Mutating an antibody against a GNAT family acetyltransferase

The target is an acetyltransferase (GNAT) family protein from Flavobacteriaceae, possibly one domain of it: MTTTTINQFAIKGLGLRSMDKLIHFVKQLNPNKTEELLRNRLSQMLGFDNYQCFGFYKEDKLIGMIGCWTFIKIYSGKQLAIDNVIIDAHLQSKGYGTQLLNLIETWAKNNKYESIELDAYLANNRAHKFYFGRGHKILGFHMYKKLQ

The starting binder is an antibody Fv, its heavy (H:) and light (L:) chains each numbered sequentially: VH: EVKLHQSGAELVNPGASVKISCKAPGYYFLSLIIEWVKQRPGHGLEWIGEIFPIDGTTNYNEKFKDKATFTADTSSNTAYMQLSSLTSDDSAVYYCAKLSRGYWGQGTTVTVSS VL: DIELTQSPSSMYASLGERVTITCKASQDIYKLINWFQQKPGKSPKTLIYHATNLADGVPSRFSGSGSGQDYSLIISSLEFEDMGIYYCLQLYSIPGTFGGGTKLELK

Computed backbone of the complex, before any changes:
Amino acid sequence: MTTTTINQFAIKGLGLRSMDKLIHFVKQLNPNKTEELLRNRLSQMLGFDNYQCFGFYKEDKLIGMIGCWTFIKIYSGKQLAIDNVIIDAHLQSKGYGTQLLNLIETWAKNNKYESIELDAYLANNRAHKFYFGRGHKILGFHMYKKLQ
Amino acid sequence: EVKLHQSGAELVNPGASVKISCKAPGYYFLSLIIEWVKQRPGHGLEWIGEIFPIDGTTNYNEKFKDKATFTADTSSNTAYMQLSSLTSDDSAVYYCAKLSRGYWGQGTTVTVSS
Amino acid sequence: DIELTQSPSSMYASLGERVTITCKASQDIYKLINWFQQKPGKSPKTLIYHATNLADGVPSRFSGSGSGQDYSLIISSLEFEDMGIYYCLQLYSIPGTFGGGTKLELK
Repeated sequence: MTTTTINQFAIKGLGLRSMDKLIHFVKQLNPNKTEELLRNRLSQMLGFDNYQCFGFYKEDKLIGMIGCWTFIKIYSGKQLAIDNVIIDAHLQSKGYGTQLLNLIETWAKNNKYESIELDAYLANNRAHKFYFGRGHKILGFHMYKKLQ
Repeated sequence: EVKLHQSGAELVNPGASVKISCKAPGYYFLSLIIEWVKQRPGHGLEWIGEIFPIDGTTNYNEKFKDKATFTADTSSNTAYMQLSSLTSDDSAVYYCAKLSRGYWGQGTTVTVSS
Repeated sequence: DIELTQSPSSMYASLGERVTITCKASQDIYKLINWFQQKPGKSPKTLIYHATNLADGVPSRFSGSGSGQDYSLIISSLEFEDMGIYYCLQLYSIPGTFGGGTKLELK
């Protein structure tokens, strides 16, 4: 029997009962929103049948999160739509994003997803380089209009 | 809307085990968190624990960690709870649920003969 | 464990009366509380989820309110079919916990 290191990366599902842990990360991505608003929105999201959060772990320590929607799209079939990709700020630029995406892609392939999609802000050149290097393609533009 | 369908009533001997199923139709099974609840007359409701079918993660109420074992089969969209070393205190109605949206199974009555 | 103190444990009420059932948590649960009804021999029926959201198919005479540690279920005008036992349950922590129940009987 070959023993692998127990100090490795993992993703694990997180739900409403992990809200305090999830809010820690969501606040980092949304510094101009109140915690009350973020808790309310995340609890609504976690109530949907097609939304799932994963915690990202290194050596059993929670270091990030990723939120995922499942869709069936005419153009792409069963799709994993990734949002809220967050790794603790002091751990960024250490290759942890690569490990997280490898785990998510492996999980998605094993669960018969046909595609993965995400949005990156136009000004985030590091993200663009990262996703192009991983083989992502631009499909179109995200057009936003505030209604309130 | 998600309908949770549980296996039928069980009459079992002390010391035996029983396995209760909870089927959730539809392709959203992976994102459902399935929770289990025990109800006995005069003892109220007790949360046994939860399973994440997405990766098999389980969280147990400490009171039940040596009594209940959860599994999920994503190919059949079915979650299971096994109760071991049954005693008369285990005679109850057991529910599976997605409590976040308030979906409840119909319940499974387990009767442990004396 | 988070304790849910549900009040009253039982009550009598008349048809058309406004009924209020309360649930006090031992700590802030951030509106992560559900209310459900159970009739004898039946499975639970969720009325309100996440403190204020009316569940599908539930009459509009049911509503929920509250925040922090203090939550209420309100029946604006009692109907005969509303007899049964009402429970609160918190979704915030492990283990999940339930209120002790409120038995609602016709006066």

All structures and effects on binding described here come from prediction, not laboratory measurement.

The first round puts phenylalanine in place of H:Tyr27 and alanine in place of H:Leu99. This variant is predicted to bind far less strongly. H:Tyr27, in CDR-H1, rests against the target's Ile72, while H:Leu99, in CDR-H3, grazes its Arg17. The variant has no reliable modelled placement, so neither mutation can be singled out, and both are dropped.

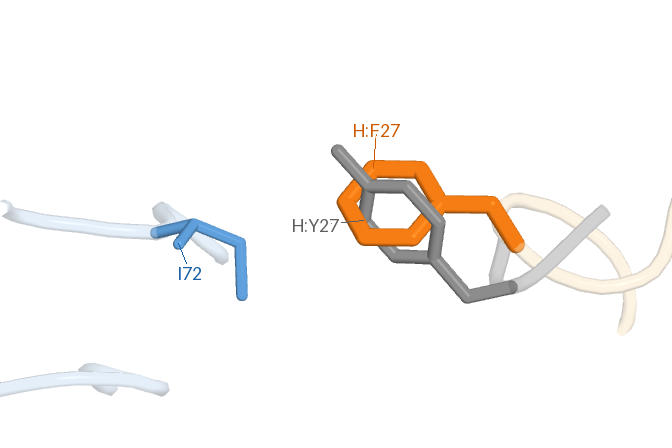
Phenylalanine in place of H:Tyr27, overlaid on the earlier pose near target Ile72, with the old side chain gray, the new orange and target residues blue. The close-ups each come from a single predicted structure, whose polar contacts are dashed; the description keeps to bonds found in a majority of the models.

With tyrosine in place of H:Phe52, the binder loses much of its predicted affinity and is discarded. The original CDR-H2 ring lies against the target's Gly13, Leu14 and Gly15. No dependable complex emerges, but glycines allow close approach, plausibly leaving no room for an added hydroxyl.

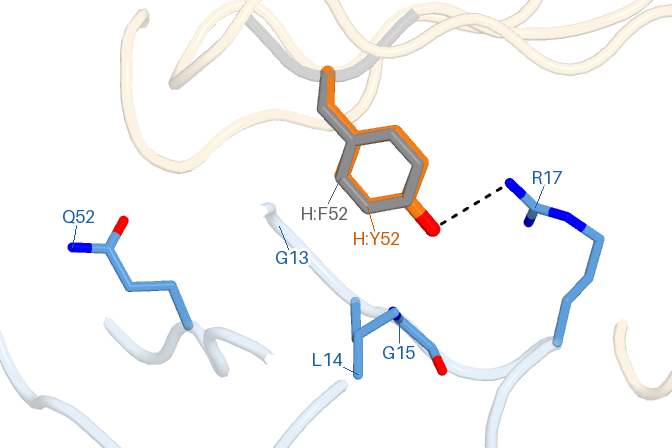
Tyrosine in place of H:Phe52, beside target Gly13, Leu14 and Gly15.

With alanine in place of H:Ser100, the binder is expected to bind more avidly, and this becomes the running best. The CDR-H3 serine only brushes the target's Leu16 and Leu46, whereas alanine packs against Leu16, presumably a better partner for a nonpolar methyl group. H:Lys98 also gains hydrogen bonds to the target backbone at Gly47 and Phe48.

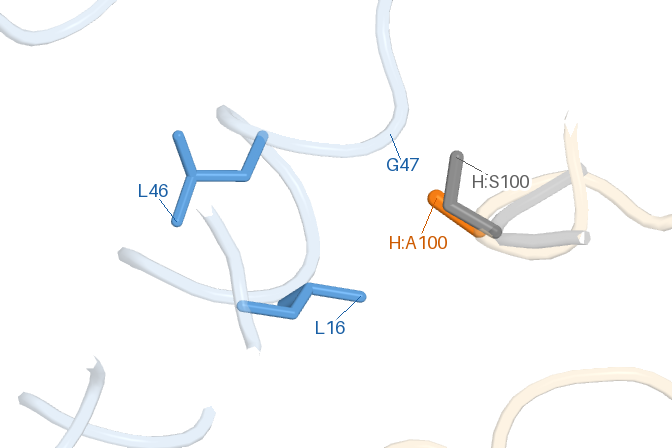
Alanine in place of H:Ser100, beside target Leu16, Leu46 and Gly47.

Should isoleucine be put in place of H:Tyr103 and arginine in place of L:Leu32, recognition is predicted to deteriorate sharply. The tyrosine skims the target's Asp49, and the leucine its Leu16 and Ser43. These faint contacts do not explain why the variant cannot be placed confidently. Neither mutation stays.

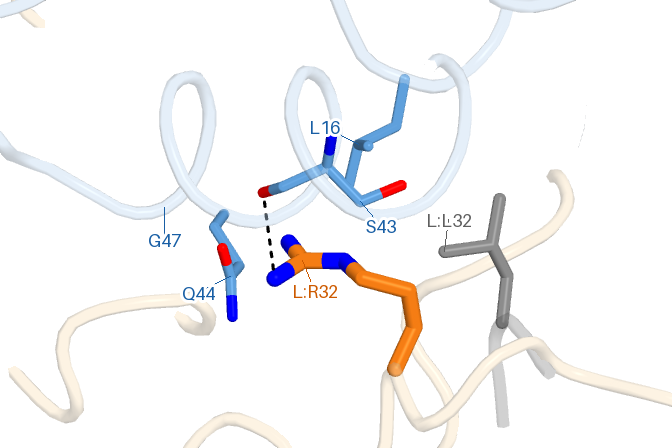
Arginine in place of L:Leu32, near target Leu16 and Ser43.

The variant with tryptophan in place of both H:Ser31 and L:Leu91 is computed to bind much less strongly and is set aside. H:Ser31 hydrogen-bonds to the backbone of the target's Asp49 and touches Asn50, while L:Leu91 brushes its Leu16 and Arg17. The new arrangement is uncertain, though either bulky ring could crowd the interface.

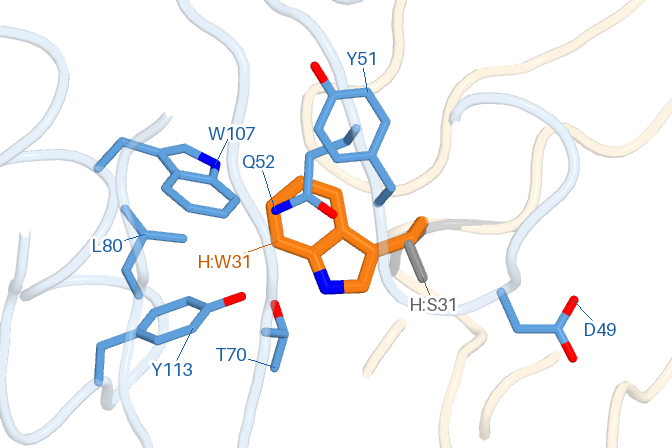
Tryptophan in place of H:Ser31, overlaid on the earlier pose near target Asp49 and Gln52.

Given tryptophan in place of both H:Arg101 and L:Gly96, the binder loses predicted affinity heavily, and the running best stands. The arginine lies against the target's Gly47, and the glycine just reaches its Arg17. No trustworthy complex results, perhaps because replacing glycine with tryptophan demands so much space.

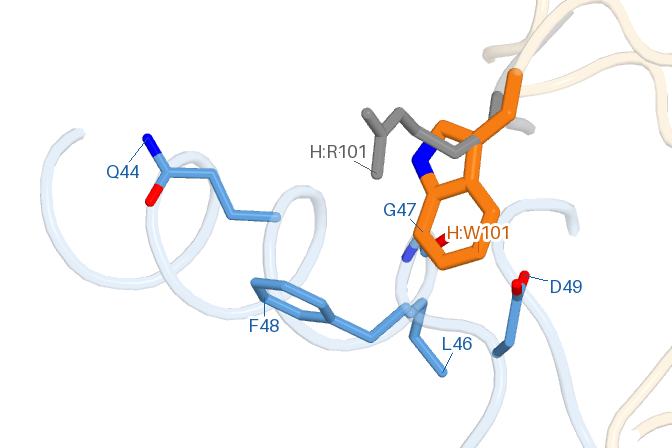
Tryptophan in place of H:Arg101, overlaid on the earlier pose near target Gly47.

With aspartate in place of L:Ser93 and tyrosine in place of L:Pro95, the binder is predicted to bind less avidly. In CDR-L3, aspartate retains the backbone hydrogen bond to the target's Arg17 but adds no salt bridge, and tyrosine grazes Arg17 as proline does. Between them, L:Ile94 stops packing against Arg17, suggesting a disturbed loop. Both mutations are left behind.

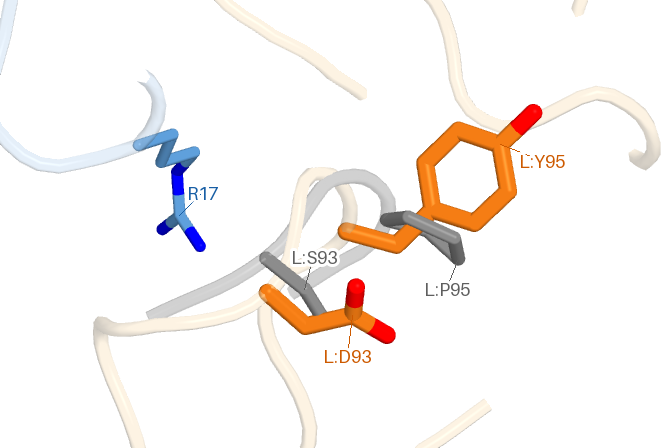
Aspartate in place of L:Ser93 and tyrosine in place of L:Pro95, beside target Arg17.

Should leucine be put in place of H:Phe52 and tyrosine in place of H:Lys98, predicted recognition deteriorates severely, so neither is kept. The variant's position is unresolved. Leucine lacks the flat ring that covers the target's Gly13 to Gly15, and tyrosine lacks the charge for lysine's salt bridge to its Asp49. Either loss could matter.

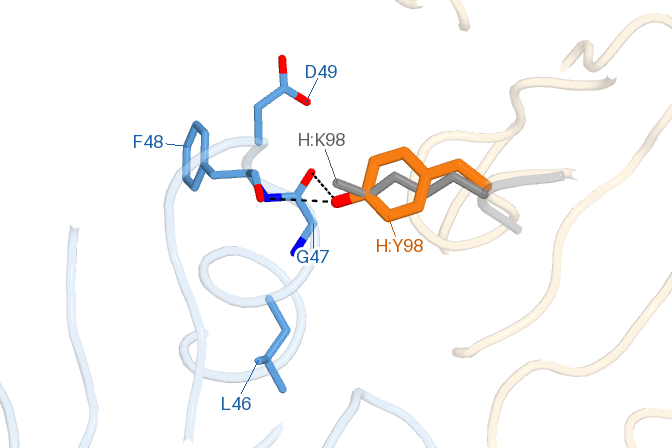
Tyrosine in place of H:Lys98, near target Gly47, Phe48 and Asp49.

The variant with threonine in place of H:Ile33 is expected to bind less strongly and is not retained. Isoleucine lightly touches the target's Gly15, threonine makes no lasting contact, and H:Lys98 loses its hydrogen bond to the target's Gly47. A polar group here may unsettle the neighbouring loops.

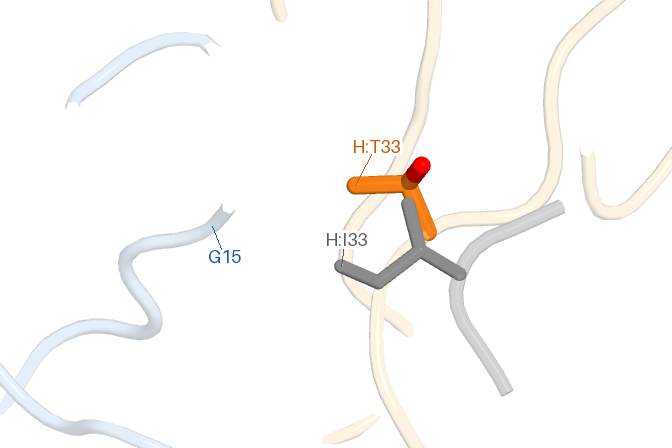
Threonine in place of H:Ile33, near target Gly15.

With arginine in place of H:Leu30 and serine in place of H:Asp55, the binder suffers a large predicted loss of affinity. The leucine packs against the target's Asn111, while the aspartate touches its Lys12 and hydrogen-bonds to the Gly13 backbone. Without a credible complex the cause remains open, and both mutations are dropped.

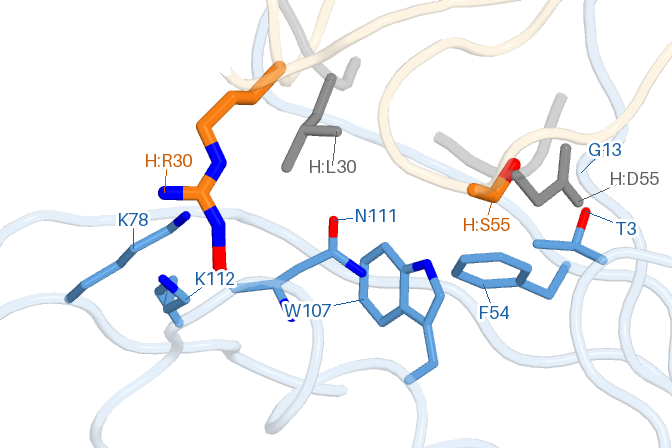
Arginine in place of H:Leu30 and serine in place of H:Asp55, near target Asn111 and Gly13.

With phenylalanine in place of L:Tyr92, the binder is computed to bind less avidly, leaving the running best unchanged. The ring still meets the target's Asp20, but the hydrogen bond disappears, suggesting that the hydroxyl matters. Elsewhere, H:Tyr28 gains contact with the target's Thr70, and H:Ser31 loses its bond to Asp49.

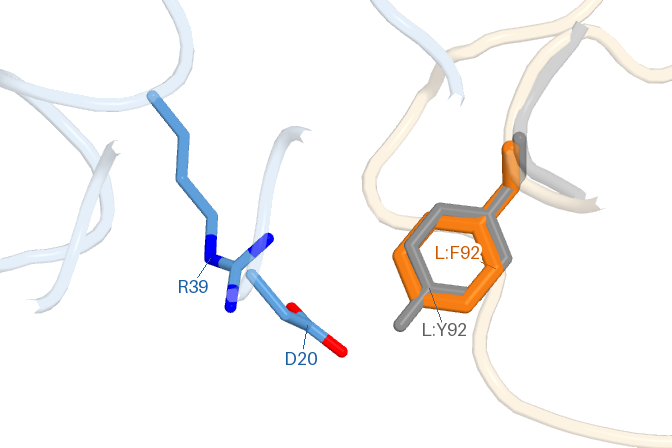
Phenylalanine in place of L:Tyr92, beside target Asp20 and Arg39.

Should methionine be put in place of H:Ile54 and asparagine in place of H:Gly56, recognition is expected to improve, and the pair joins the running best. Methionine preserves the packing against the target's Gln52, Phe54 and Trp107 and the backbone hydrogen bond to Trp107, and also reaches Gly13, perhaps through its flexibility. Asparagine skims the target's Thr2.

Nearby, H:Asp55 gains a backbone bond to the target's Thr3, H:Tyr27 meets its Thr70, and H:Ser31 trades its bond to Asp49 for one to Gln52. Neither mutation can claim the gain alone.

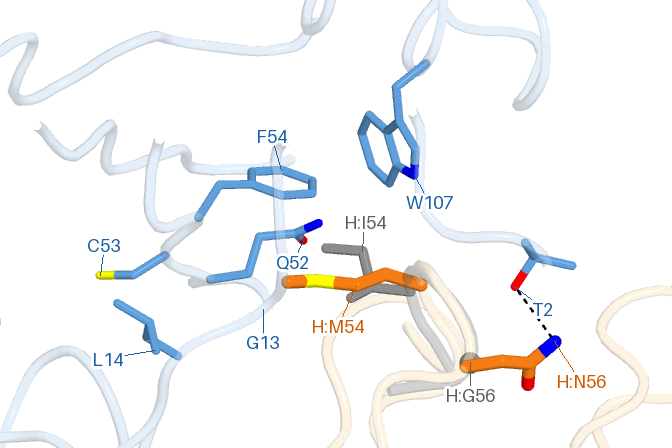
Methionine in place of H:Ile54 and asparagine in place of H:Gly56, among target Thr2, Gly13, Gln52, Phe54 and Trp107.

The variant with valine in place of L:Ile33 is predicted to bind about as strongly and is not adopted. Neither CDR-L1 side chain steadily touches the target. The bond from H:Asp55 to the target's Thr3 disappears at little apparent cost.

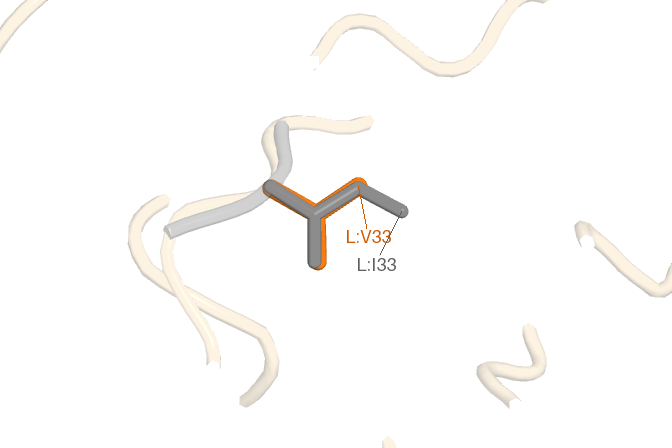
Valine in place of L:Ile33, with no target residue close enough to draw.

With valine in place of H:Ile33 and asparagine in place of H:Asp55, the binder gains predicted affinity and becomes the running best. Valine, like threonine, gives up the touch on the target's Gly15, but stays nonpolar. Asparagine exchanges the bonds to the target's Thr3 and Gly13 for packing against Thr2 and a bond to the Ile11 backbone, possibly because its amide can donate hydrogen bonds. H:Thr57 now bonds to the Gly13 backbone, and H:Ser31 packs against the target's Gln52. The two mutations' contributions cannot be separated.

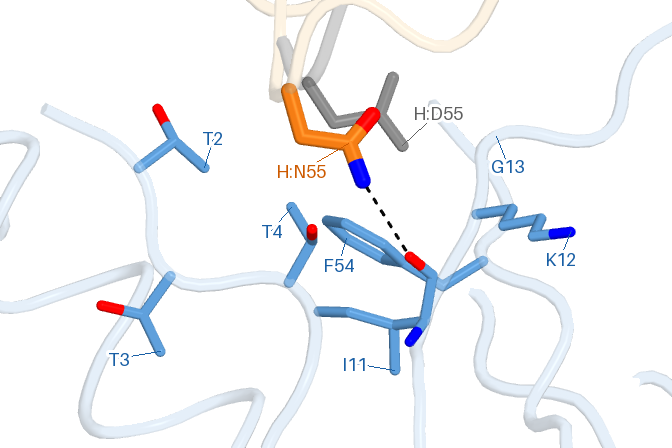
Asparagine in place of H:Asp55, near target Thr2, Thr3, Ile11 and Gly13.

With glutamate in place of H:Asn55 and asparagine in place of L:Tyr92, the binder is expected to bind far less avidly. Glutamate leaves the target's Thr2 and Ile11 to touch Lys12 and Phe54 and bond to the Gly13 backbone. The shorter L:Asn92 loses the target's Asp20 entirely, only brushing Leu16 and Arg17. H:Ser31 no longer packs against the target's Gln52, nor does H:Lys98 bond to Gly47. Losing Asp20 likely contributes, and neither mutation stays.

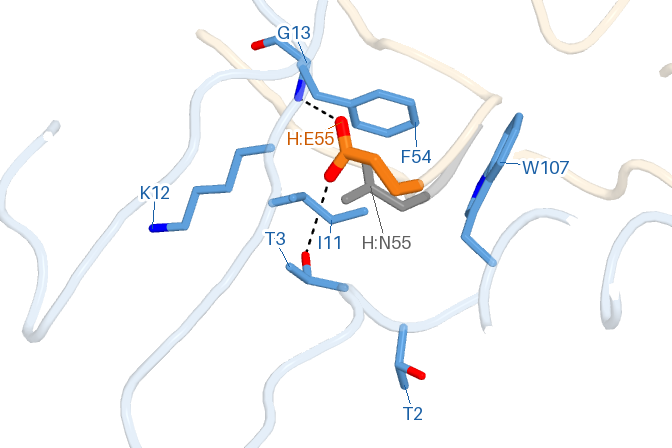
Glutamate in place of H:Asn55, near target Lys12, Gly13 and Phe54.

Should leucine be put in place of H:Met54 and isoleucine in place of H:Leu99, modelled recognition deteriorates greatly, and both are discarded. No convincing complex forms. Leucine may fit the target's Gln52, Phe54 and Trp107 less well than methionine or isoleucine does, but the change at H:Leu99, beside the target's Arg17, could equally be responsible.

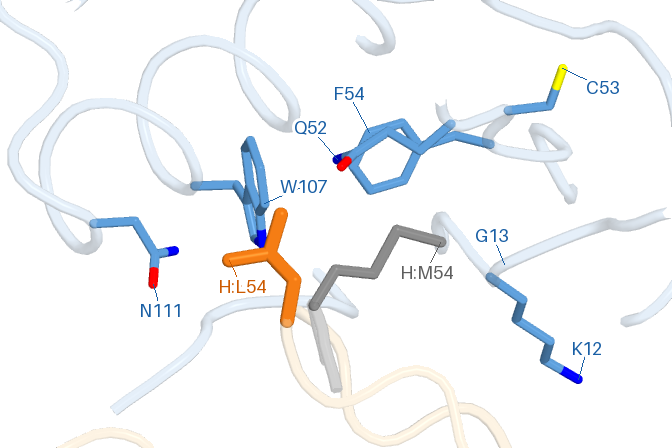
Leucine in place of H:Met54, overlaid on the earlier pose near target Gln52, Phe54 and Trp107.

The variant with tryptophan in place of both H:Leu99 and L:Leu89 is computed to bind far less strongly and is not kept. H:Leu99 only grazes the target's Arg17, and L:Leu89 has no stable target contact. The variant cannot be positioned reliably, perhaps because the large rings disrupt packing between the antibody's chains.

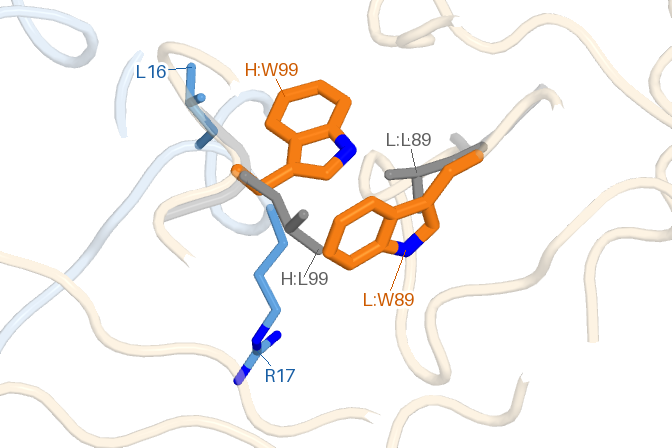
Tryptophan in place of H:Leu99 and L:Leu89, near target Leu16 and Arg17.

The overall best carries H:Val33, H:Met54, H:Asn55, H:Asn56 and H:Ala100, has a confidently modelled interface, and is predicted to bind far better than the starting antibody: VH: EVKLHQSGAELVNPGASVKISCKAPGYYFLSLVIEWVKQRPGHGLEWIGEIFPMNNTTNYNEKFKDKATFTADTSSNTAYMQLSSLTSDDSAVYYCAKLARGYWGQGTTVTVSS VL: DIELTQSPSSMYASLGERVTITCKASQDIYKLINWFQQKPGKSPKTLIYHATNLADGVPSRFSGSGSGQDYSLIISSLEFEDMGIYYCLQLYSIPGTFGGGTKLELK

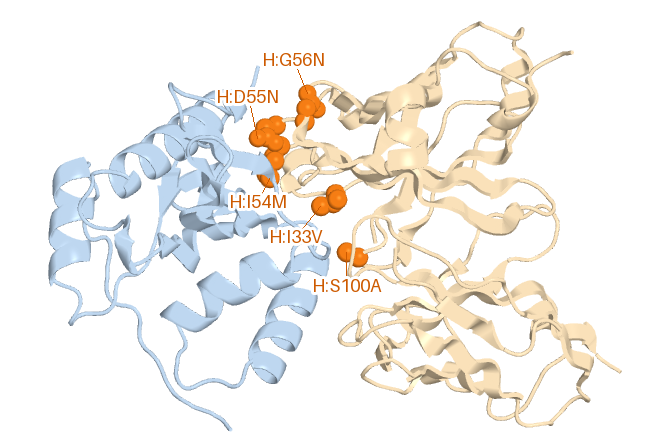
The final complex, with the target pale blue, the binder pale orange and the mutated side chains as orange spheres.

The predictions favor a binder that holds the target's Arg17 with salt bridges from H:Glu35 and H:Glu50, packing from H:Trp47 and L:Ile94, and backbone bonds from CDR-L3. The target's Asp49 pairs with the positive H:Lys98, and its Asp20 prefers the hydroxyl-bearing ring of L:Tyr92. Its Gly13 to Gly15 stretch suits the plain aromatic H:Phe52, and its Leu16 the small, nonpolar H:Ala100. The best design also places flexible H:Met54 against the target's Phe54 and Trp107, neutral H:Asn55 by its Ile11 backbone, and a nonpolar residue at H:33.

The predictions disfavor adding a hydroxyl at H:52, removing one at L:92, or introducing threonine at H:33. Every variant that adds tryptophans or replaces H:Leu99 also fares much worse, although these are all paired mutations, so caution is warranted even where a residue scarcely meets the target.